# Nanobody mutations against ribonuclease VapC

The target was ribonuclease VapC from Rhodospirillales.

Target sequence: MVVVDASVAVKWFVPEENWPVARRLLTLDLAMVAPDILAMETMSALLRKHRRREVVDQLPGQALGLLAALRVEAVPHGPLLREATALSLRCRHAVCDCFYLLVAQRRGLPLATFDRRLAALAGSLAIPLWSPDRVQEAP

Starting nanobody, numbered sequentially: QVQLQESGGGLVQAGGSLRLSCKASGITVSRYDMTWYRQAPGKERELVALILTNGRTYTVDSVKGRFTISRDNVQNTVYLEMNNLKPEDTAVYYCNAVNLQRQEFYWGQGTQVTVSS

Folding the sequences together gives this model.
Amino acid sequence: MVVVDASVAVKWFVPEENWPVARRLLTLDLAMVAPDILAMETMSALLRKHRRREVVDQLPGQALGLLAALRVEAVPHGPLLREATALSLRCRHAVCDCFYLLVAQRRGLPLATFDRRLAALAGSLAIPLWSPDRVQEAP
Amino acid sequence: QVQLQESGGGLVQAGGSLRLSCKASGITVSRYDMTWYRQAPGKERELVALILTNGRTYTVDSVKGRFTISRDNVQNTVYLEMNNLKPEDTAVYYCNAVNLQRQEFYWGQGTQVTVSS
């Protein structure tokens, strides 16, 4: 199993830097898990790209359907909120990102992310990273 | 000219089976994420099954174990095998081809599936 964040999920649907590395995750027989805010964060990012005219009109709706079909296990964020808030204060990092760290930590799972700050924080918390060295290999 | 042509729809009794076909021209189906969507009257179009370029498949929970998506690269055709059909499966079924890297999106015209009690 692997924890995925919105930086990974967005690259499943748009041709930005490292998109082939993110898509490689989907080619594996590997169960994916995330806090239940993943879909909202992914759609927020895609809709922001749409407002900036970086993606076509059809893409956000298509991405929503595909994301649901990929069956990422959703972990409720509510029971984690107190601990995520404490972690956010301690590490001076966005609380939404802290949910991903807590899911990874509680499940003993690696984190897949392209967010460099989140990856560095995961490292300081001894949370393993999935394929962080693939940033440069997109063909 | 890219075309996706669905066929195999029709009227069937509950518990019955149908196989939908989506024959493509102008694209090679193995280079696209291929999807079956359905739209019931008064409802939003919803994804029911997906086959990725590498052949890996996904189905939504409401049809898991009953519907199977597959691809024949020689015939350039994608199939949806629908078993143990229920009245709630009644919808227009659409084939969709997506290449996200090229931002290419193609839709078929749809085929009606009607499941009677």

All structures and binding outcomes here were computed, not measured.

## Step 1: Asp33Glu + Tyr58Gln + Gln103Val

In the starting binder, Asp33 formed a salt bridge with target Arg23, Tyr58 lay against Ala69 and Leu70, and Gln103 touched Val55 and Val56, hydrogen-bonding to the latter's backbone. The triple mutant was predicted to bind far worse and was dropped. It had no reliable pose, and no single mutation could be blamed.

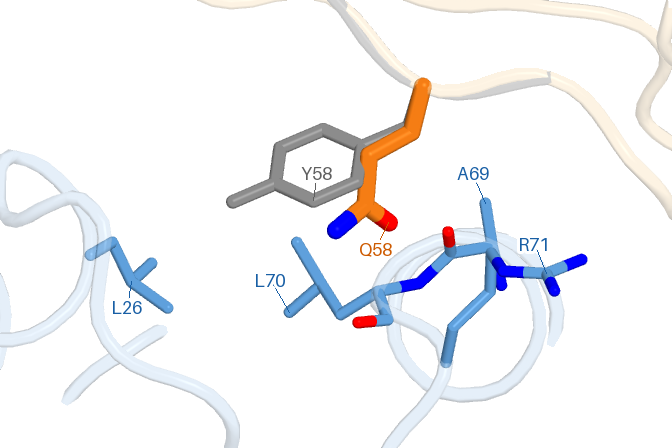
Tyr58Gln overlaid on the parent's pose near target Ala69 and Leu70, with the old side chain gray, the new one orange and target residues blue. Here and below, any dashes link polar atoms that lie close in one sampled model; the text goes by what most predictions agree on, which may be fewer bonds.

## Step 2: Leu50Tyr

Leu50, in the binder's CDR2, rested on target Leu66. Tyrosine ranked far lower, so leucine stayed. No dependable pose emerged; perhaps the ring lacked room among this parent's side chains.

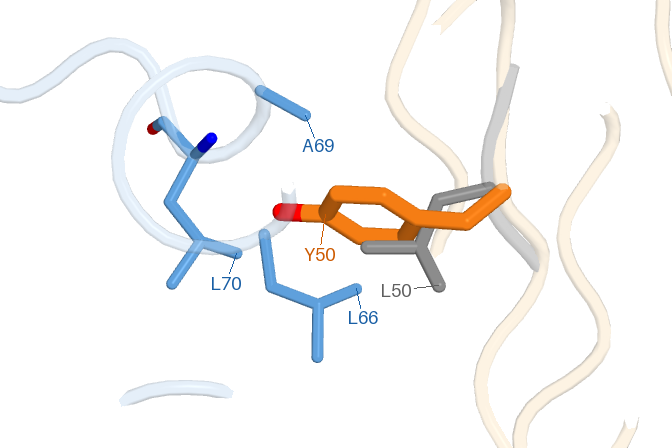
Leu50Tyr overlaid on the parent's pose, with target Leu66, Ala69 and Leu70.

## Step 3: Asn54Glu

The binder's Asn54, also in CDR2, touched target Thr27. Glutamate was computed to be favorable and entered the parent. It kept that contact and added a salt bridge to Arg23, probably benefiting from both its reach and its negative charge.

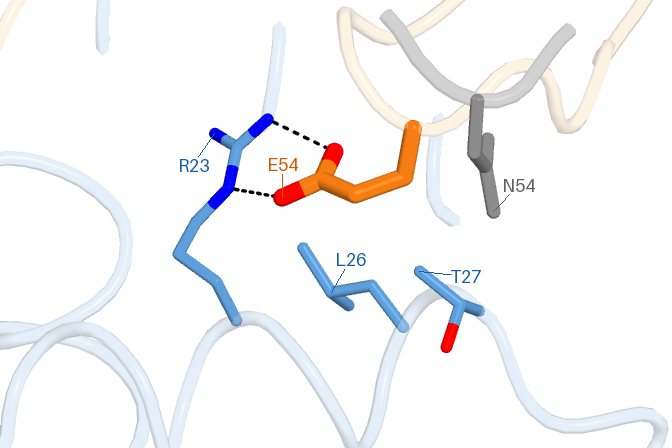
Asn54Glu beside target Arg23, Leu26 and Thr27.

## Step 4: Glu54Trp

Tryptophan replaced the binder glutamate that met target Arg23 and Thr27. Predicted affinity was lower, and glutamate was retained. The ring covered Arg23, Leu26 and Thr27, but apparently could not make up for the salt bridge. Binder Leu52 also lost Leu26, and Gln103 lost its hydrogen bond to the backbone of the target's own Glu54.

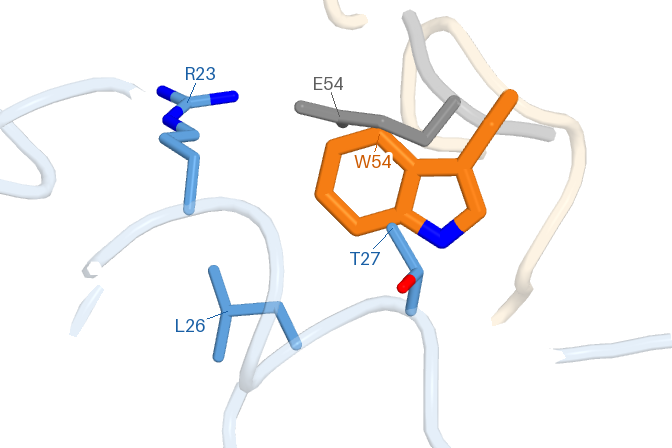
Glu54Trp beside target Arg23, Leu26 and Thr27.

## Step 5: Leu52Glu + Arg56Glu + Leu100Ile

Binder Leu52 touched target Leu26, while Arg56 bonded to the Leu28 backbone and paired with Asp29. Leu100, in CDR3, sat among Phe13, Leu59, Ala63 and Leu66. This combination was expected to hurt and was discarded. The pose shifted: Ile100 met Phe114 and Arg116, Glu52 grazed Arg116, and Glu56 had no lasting partner. Acids facing a leucine and an aspartate may have disfavored the original site.

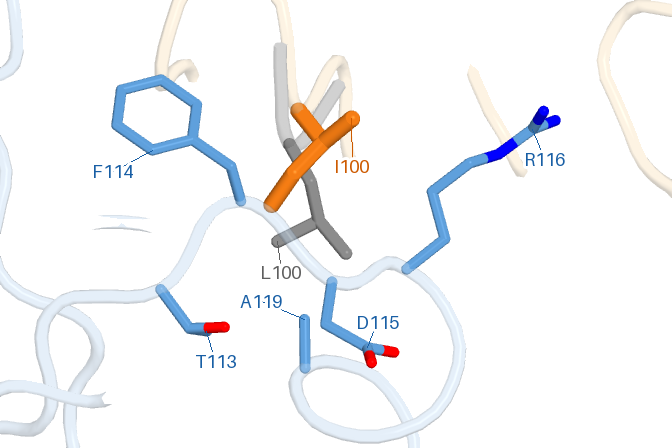
Leu100Ile with the parent overlaid on the new pose, near target Phe114 and Arg116.

## Step 6: Leu100Phe

Binder Leu100, surrounded by target Phe13, Leu59, Ala63 and Leu66, became phenylalanine. The mutant was predicted to bind far better and became the parent. Phe100 kept those neighbors and reached Gln62, while binder Asp33 gained contact with Leu66. The larger ring likely filled this hydrophobic pocket more completely.

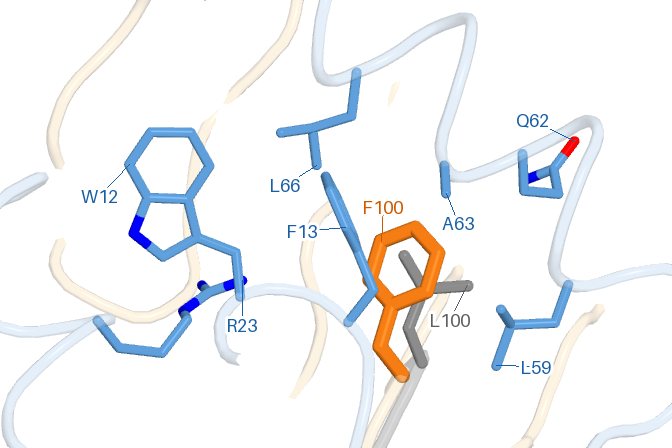
Leu100Phe among target Phe13, Leu59, Gln62, Ala63 and Leu66.

## Step 7: Leu52Ile + Glu54Gln + Phe105Tyr

In the parent, Leu52 touched target Leu26, Glu54 met Arg23 and Thr27, and Phe105 lay across Val56, Gln58, Leu59 and Gln62. The variant ranked lower and was set aside. Ile52 and Tyr105 kept the same partners, but Gln54 held only Thr27, and binder Gln103 lost Leu59. The missing salt bridge was a plausible cause, though not isolated.

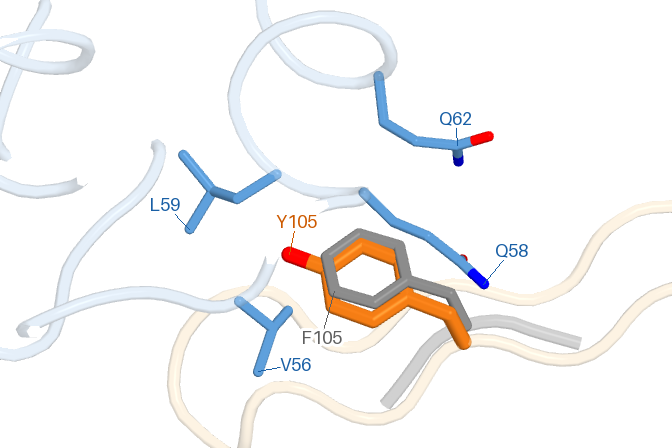
Phe105Tyr against target Val56, Gln58, Leu59 and Gln62.

## Step 8: Tyr58Leu

The binder's Tyr58 now leaned on target Leu70. With leucine, predicted affinity was essentially unchanged, and the parent stood. Leu58 still reached Leu70, suggesting that a smaller nonpolar group sufficed. Target Leu66 traded contact with binder Asp33 for Leu52.

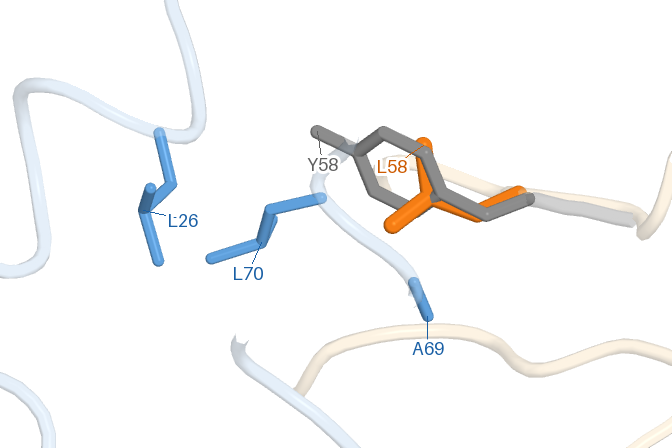
Tyr58Leu near target Leu26, Ala69 and Leu70.

## Step 9: Leu50Tyr + Leu52Phe + Tyr58Leu

These binder residues touched target Leu66, Leu26 and Leu70, respectively. Together the mutations were computed to be favorable, and all were carried forward. Tyr50 held Leu66, Phe52 spanned Leu26 and Leu66, and Leu58 covered Ala69 and Leu70. Elsewhere in the binder, Trp107 gained a hydrogen bond to Gln58, Leu47 moved from Ala69 to Gly65, and Asp33 and Phe100 lost Leu66.

Leu50Tyr alone had ranked far lower in an earlier parent, and Tyr58Leu alone had been neutral. Shrinking residue 58 may have made room for Tyr50, but the individual contributions remained unresolved.

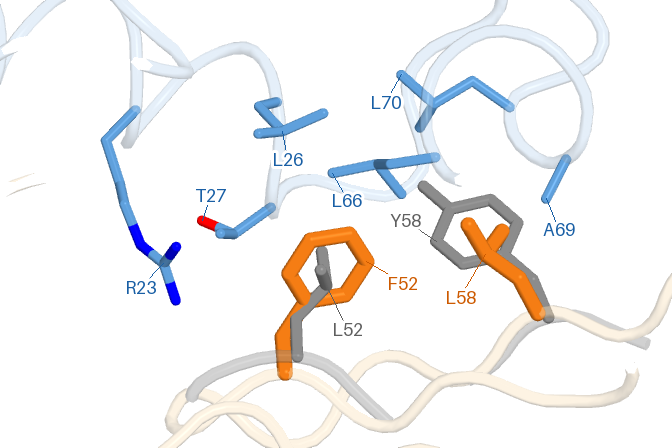
Leu52Phe and Tyr58Leu near target Leu26, Leu66, Ala69 and Leu70.

## Step 10: Asn96Arg

Asn96, at the base of the binder's CDR3, hydrogen-bonded to target Gln62. Arginine was expected to hurt and was not adopted. It kept the bond and, along with binder Val98, pressed against Gln62. However, Leu47 lost target Gly65 and Trp107 lost its bond to Gln58, so the longer side chain may have displaced the neighboring framework.

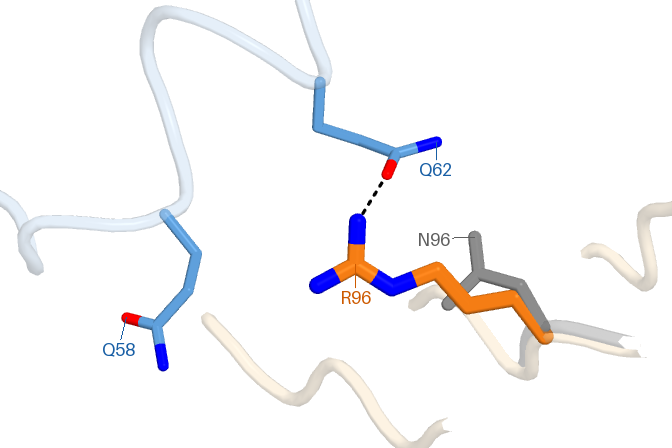
Asn96Arg beside target Gln58 and Gln62.

## Step 11: Thr53Ser

Binder Thr53 formed a hydrogen bond with target Arg23. Serine ranked about level, leaving the parent in place. The bond survived, implying that threonine's methyl group added little.

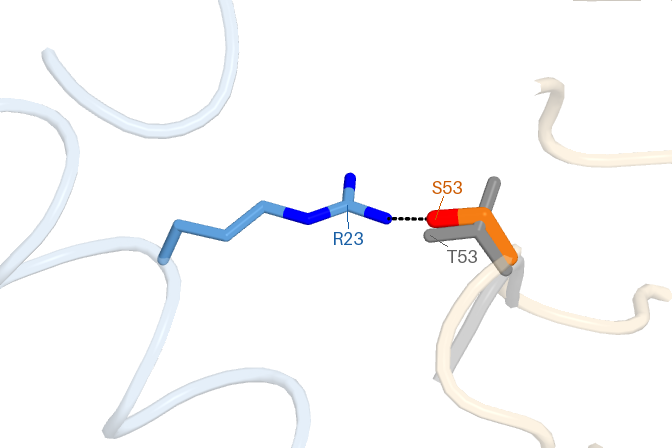
Thr53Ser beside target Arg23.

## Step 12: Phe52Gln

The binder's Phe52 bridged target Leu26 and Leu66. The glutamine mutant was predicted to bind worse and was dropped. Gln52 bonded to the Leu26 backbone but gave up the packing on both leucines, probably a poor trade on a nonpolar surface. Binder Leu47 slipped from Gly65 to Ala69, and Trp107 lost its bond to Gln58.

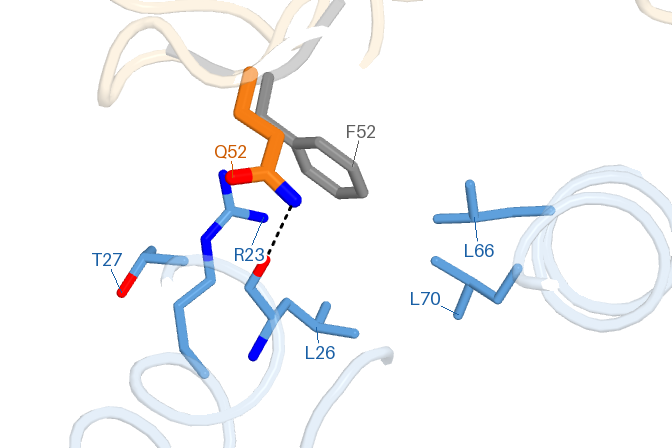
Phe52Gln near target Leu26 and Leu66.

## Step 13: Phe52Met + Arg56Tyr + Gln103Leu

In the parent, Phe52 covered target Leu26 and Leu66, and Arg56 bonded to the Leu26 backbone. Gln103 bonded to the backbone of target Glu54 and Val56 while touching Val55, Val56 and Leu59. Predicted affinity was far lower, and none of the mutations was kept.

Met52 touched Arg23 and Leu26, Tyr56 lay on Leu26, Thr27 and Leu70, and Leu103 retained only Val56. Binder Thr53 and Asn96 also lost their hydrogen bonds, although Thr35 gained one to Gln62. The new packing seemingly could not replace the backbone bonds, but the cost could not be assigned to one mutation.

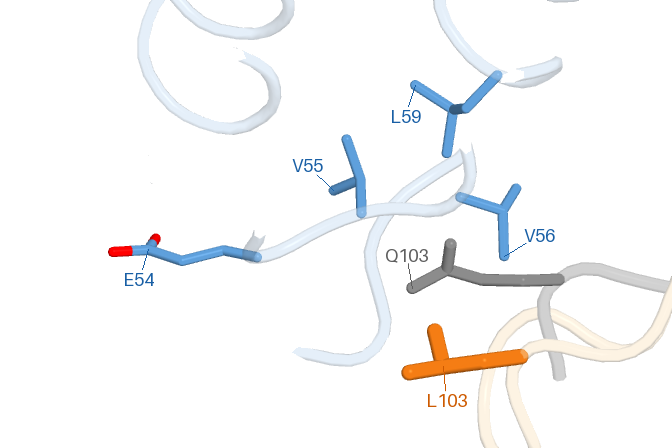
Gln103Leu beside target Glu54, Val55, Val56 and Leu59.

## Step 14: Asp33Asn

Asp33, in the binder's CDR1, was paired with target Arg23. Its neutral counterpart was computed to be unfavorable, so aspartate remained. Asn33 made a hydrogen bond in place of the salt bridge, pointing to the charge as the useful feature.

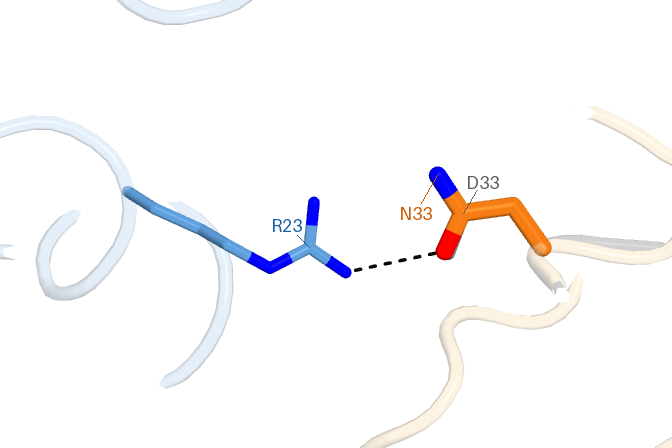
Asp33Asn beside target Arg23.

## Step 15: Glu54Asn + Leu58His + Gln101Thr

Binder Glu54 engaged target Arg23 and Thr27, and Leu58 covered Ala69 and Leu70. Gln101 bonded to the backbone of Lys11 and Trp12 and touched Pro15 and Trp19. The variant ranked lower and was discarded.

His58 kept its neighbors and added a bond to the Ala69 backbone, but Asn54 only brushed Thr27, and Thr101 kept its packing without the hydrogen bonds. Binder Thr53 also lost Arg23, and Phe52 lost Leu66. The shorter side chains at 54 and 101 probably fell short of their polar partners.

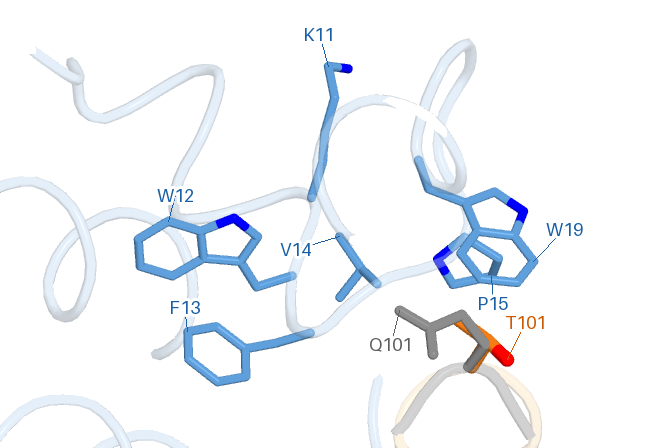
Gln101Thr near target Lys11, Trp12, Pro15 and Trp19.

## Step 16: Gln103Arg

Binder Gln103 gripped the target loop through the backbone of Glu54 and Val56, also touching Val55 and Leu59. Arginine was expected to hurt, and glutamine stayed. Arg103 kept only the Glu54 backbone bond and packing on Val56. Glutamine's amide can both donate and accept hydrogen bonds, which likely suited this loop better than arginine, solely a donor.

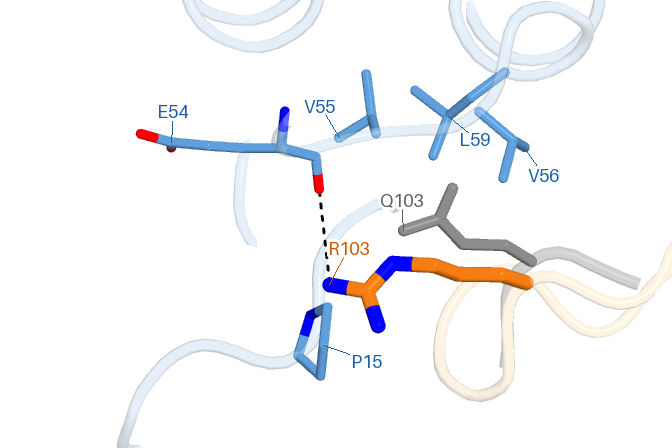
Gln103Arg beside target Glu54, Val55, Val56 and Leu59.

## The final design

The best design came from step 9 and carried Leu50Tyr + Leu52Phe + Asn54Glu + Tyr58Leu + Leu100Phe. It was predicted to bind far better than the start, with a confidently modelled interface.

Final sequence: QVQLQESGGGLVQAGGSLRLSCKASGITVSRYDMTWYRQAPGKERELVAYIFTEGRTLTVDSVKGRFTISRDNVQNTVYLEMNNLKPEDTAVYYCNAVNFQRQEFYWGQGTQVTVSS

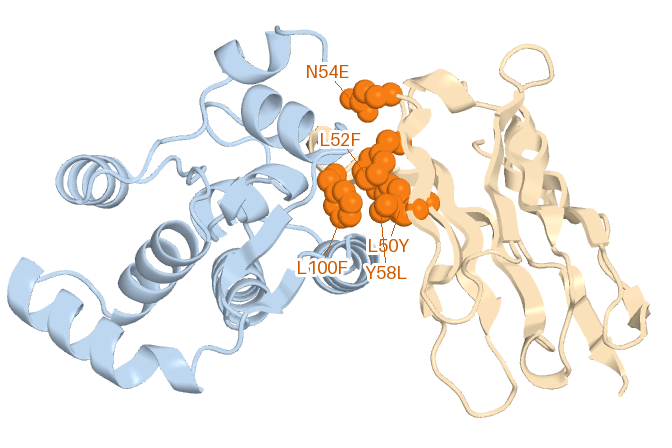
The final complex, with the target pale blue, the binder pale orange and mutated side chains as orange spheres.

## What the predictions favored

The clearest preference was for phenylalanine at binder position 100, in the pocket lined by target Phe13, Leu59, Gln62 and Ala63. Target Arg23 favored acids at binder positions 33 and 54, with either threonine or serine at 53. The hydrophobic patch of Leu26, Leu66, Ala69 and Leu70 suited binder Tyr50, Phe52 and Leu58 as a set.

Binder Gln103 was favored against the backbone of the target's Glu54–Val56 loop, and compact Asn96 against Gln62. Binder Gln101 and Arg56 also bonded to target backbone, and Phe105 packed beside Leu59, although these were only mutated in combinations.

The predictions argued against neutralizing either acid, making position 52 polar, placing arginine at 96 or 103, or introducing Tyr50 without regard to its neighbors.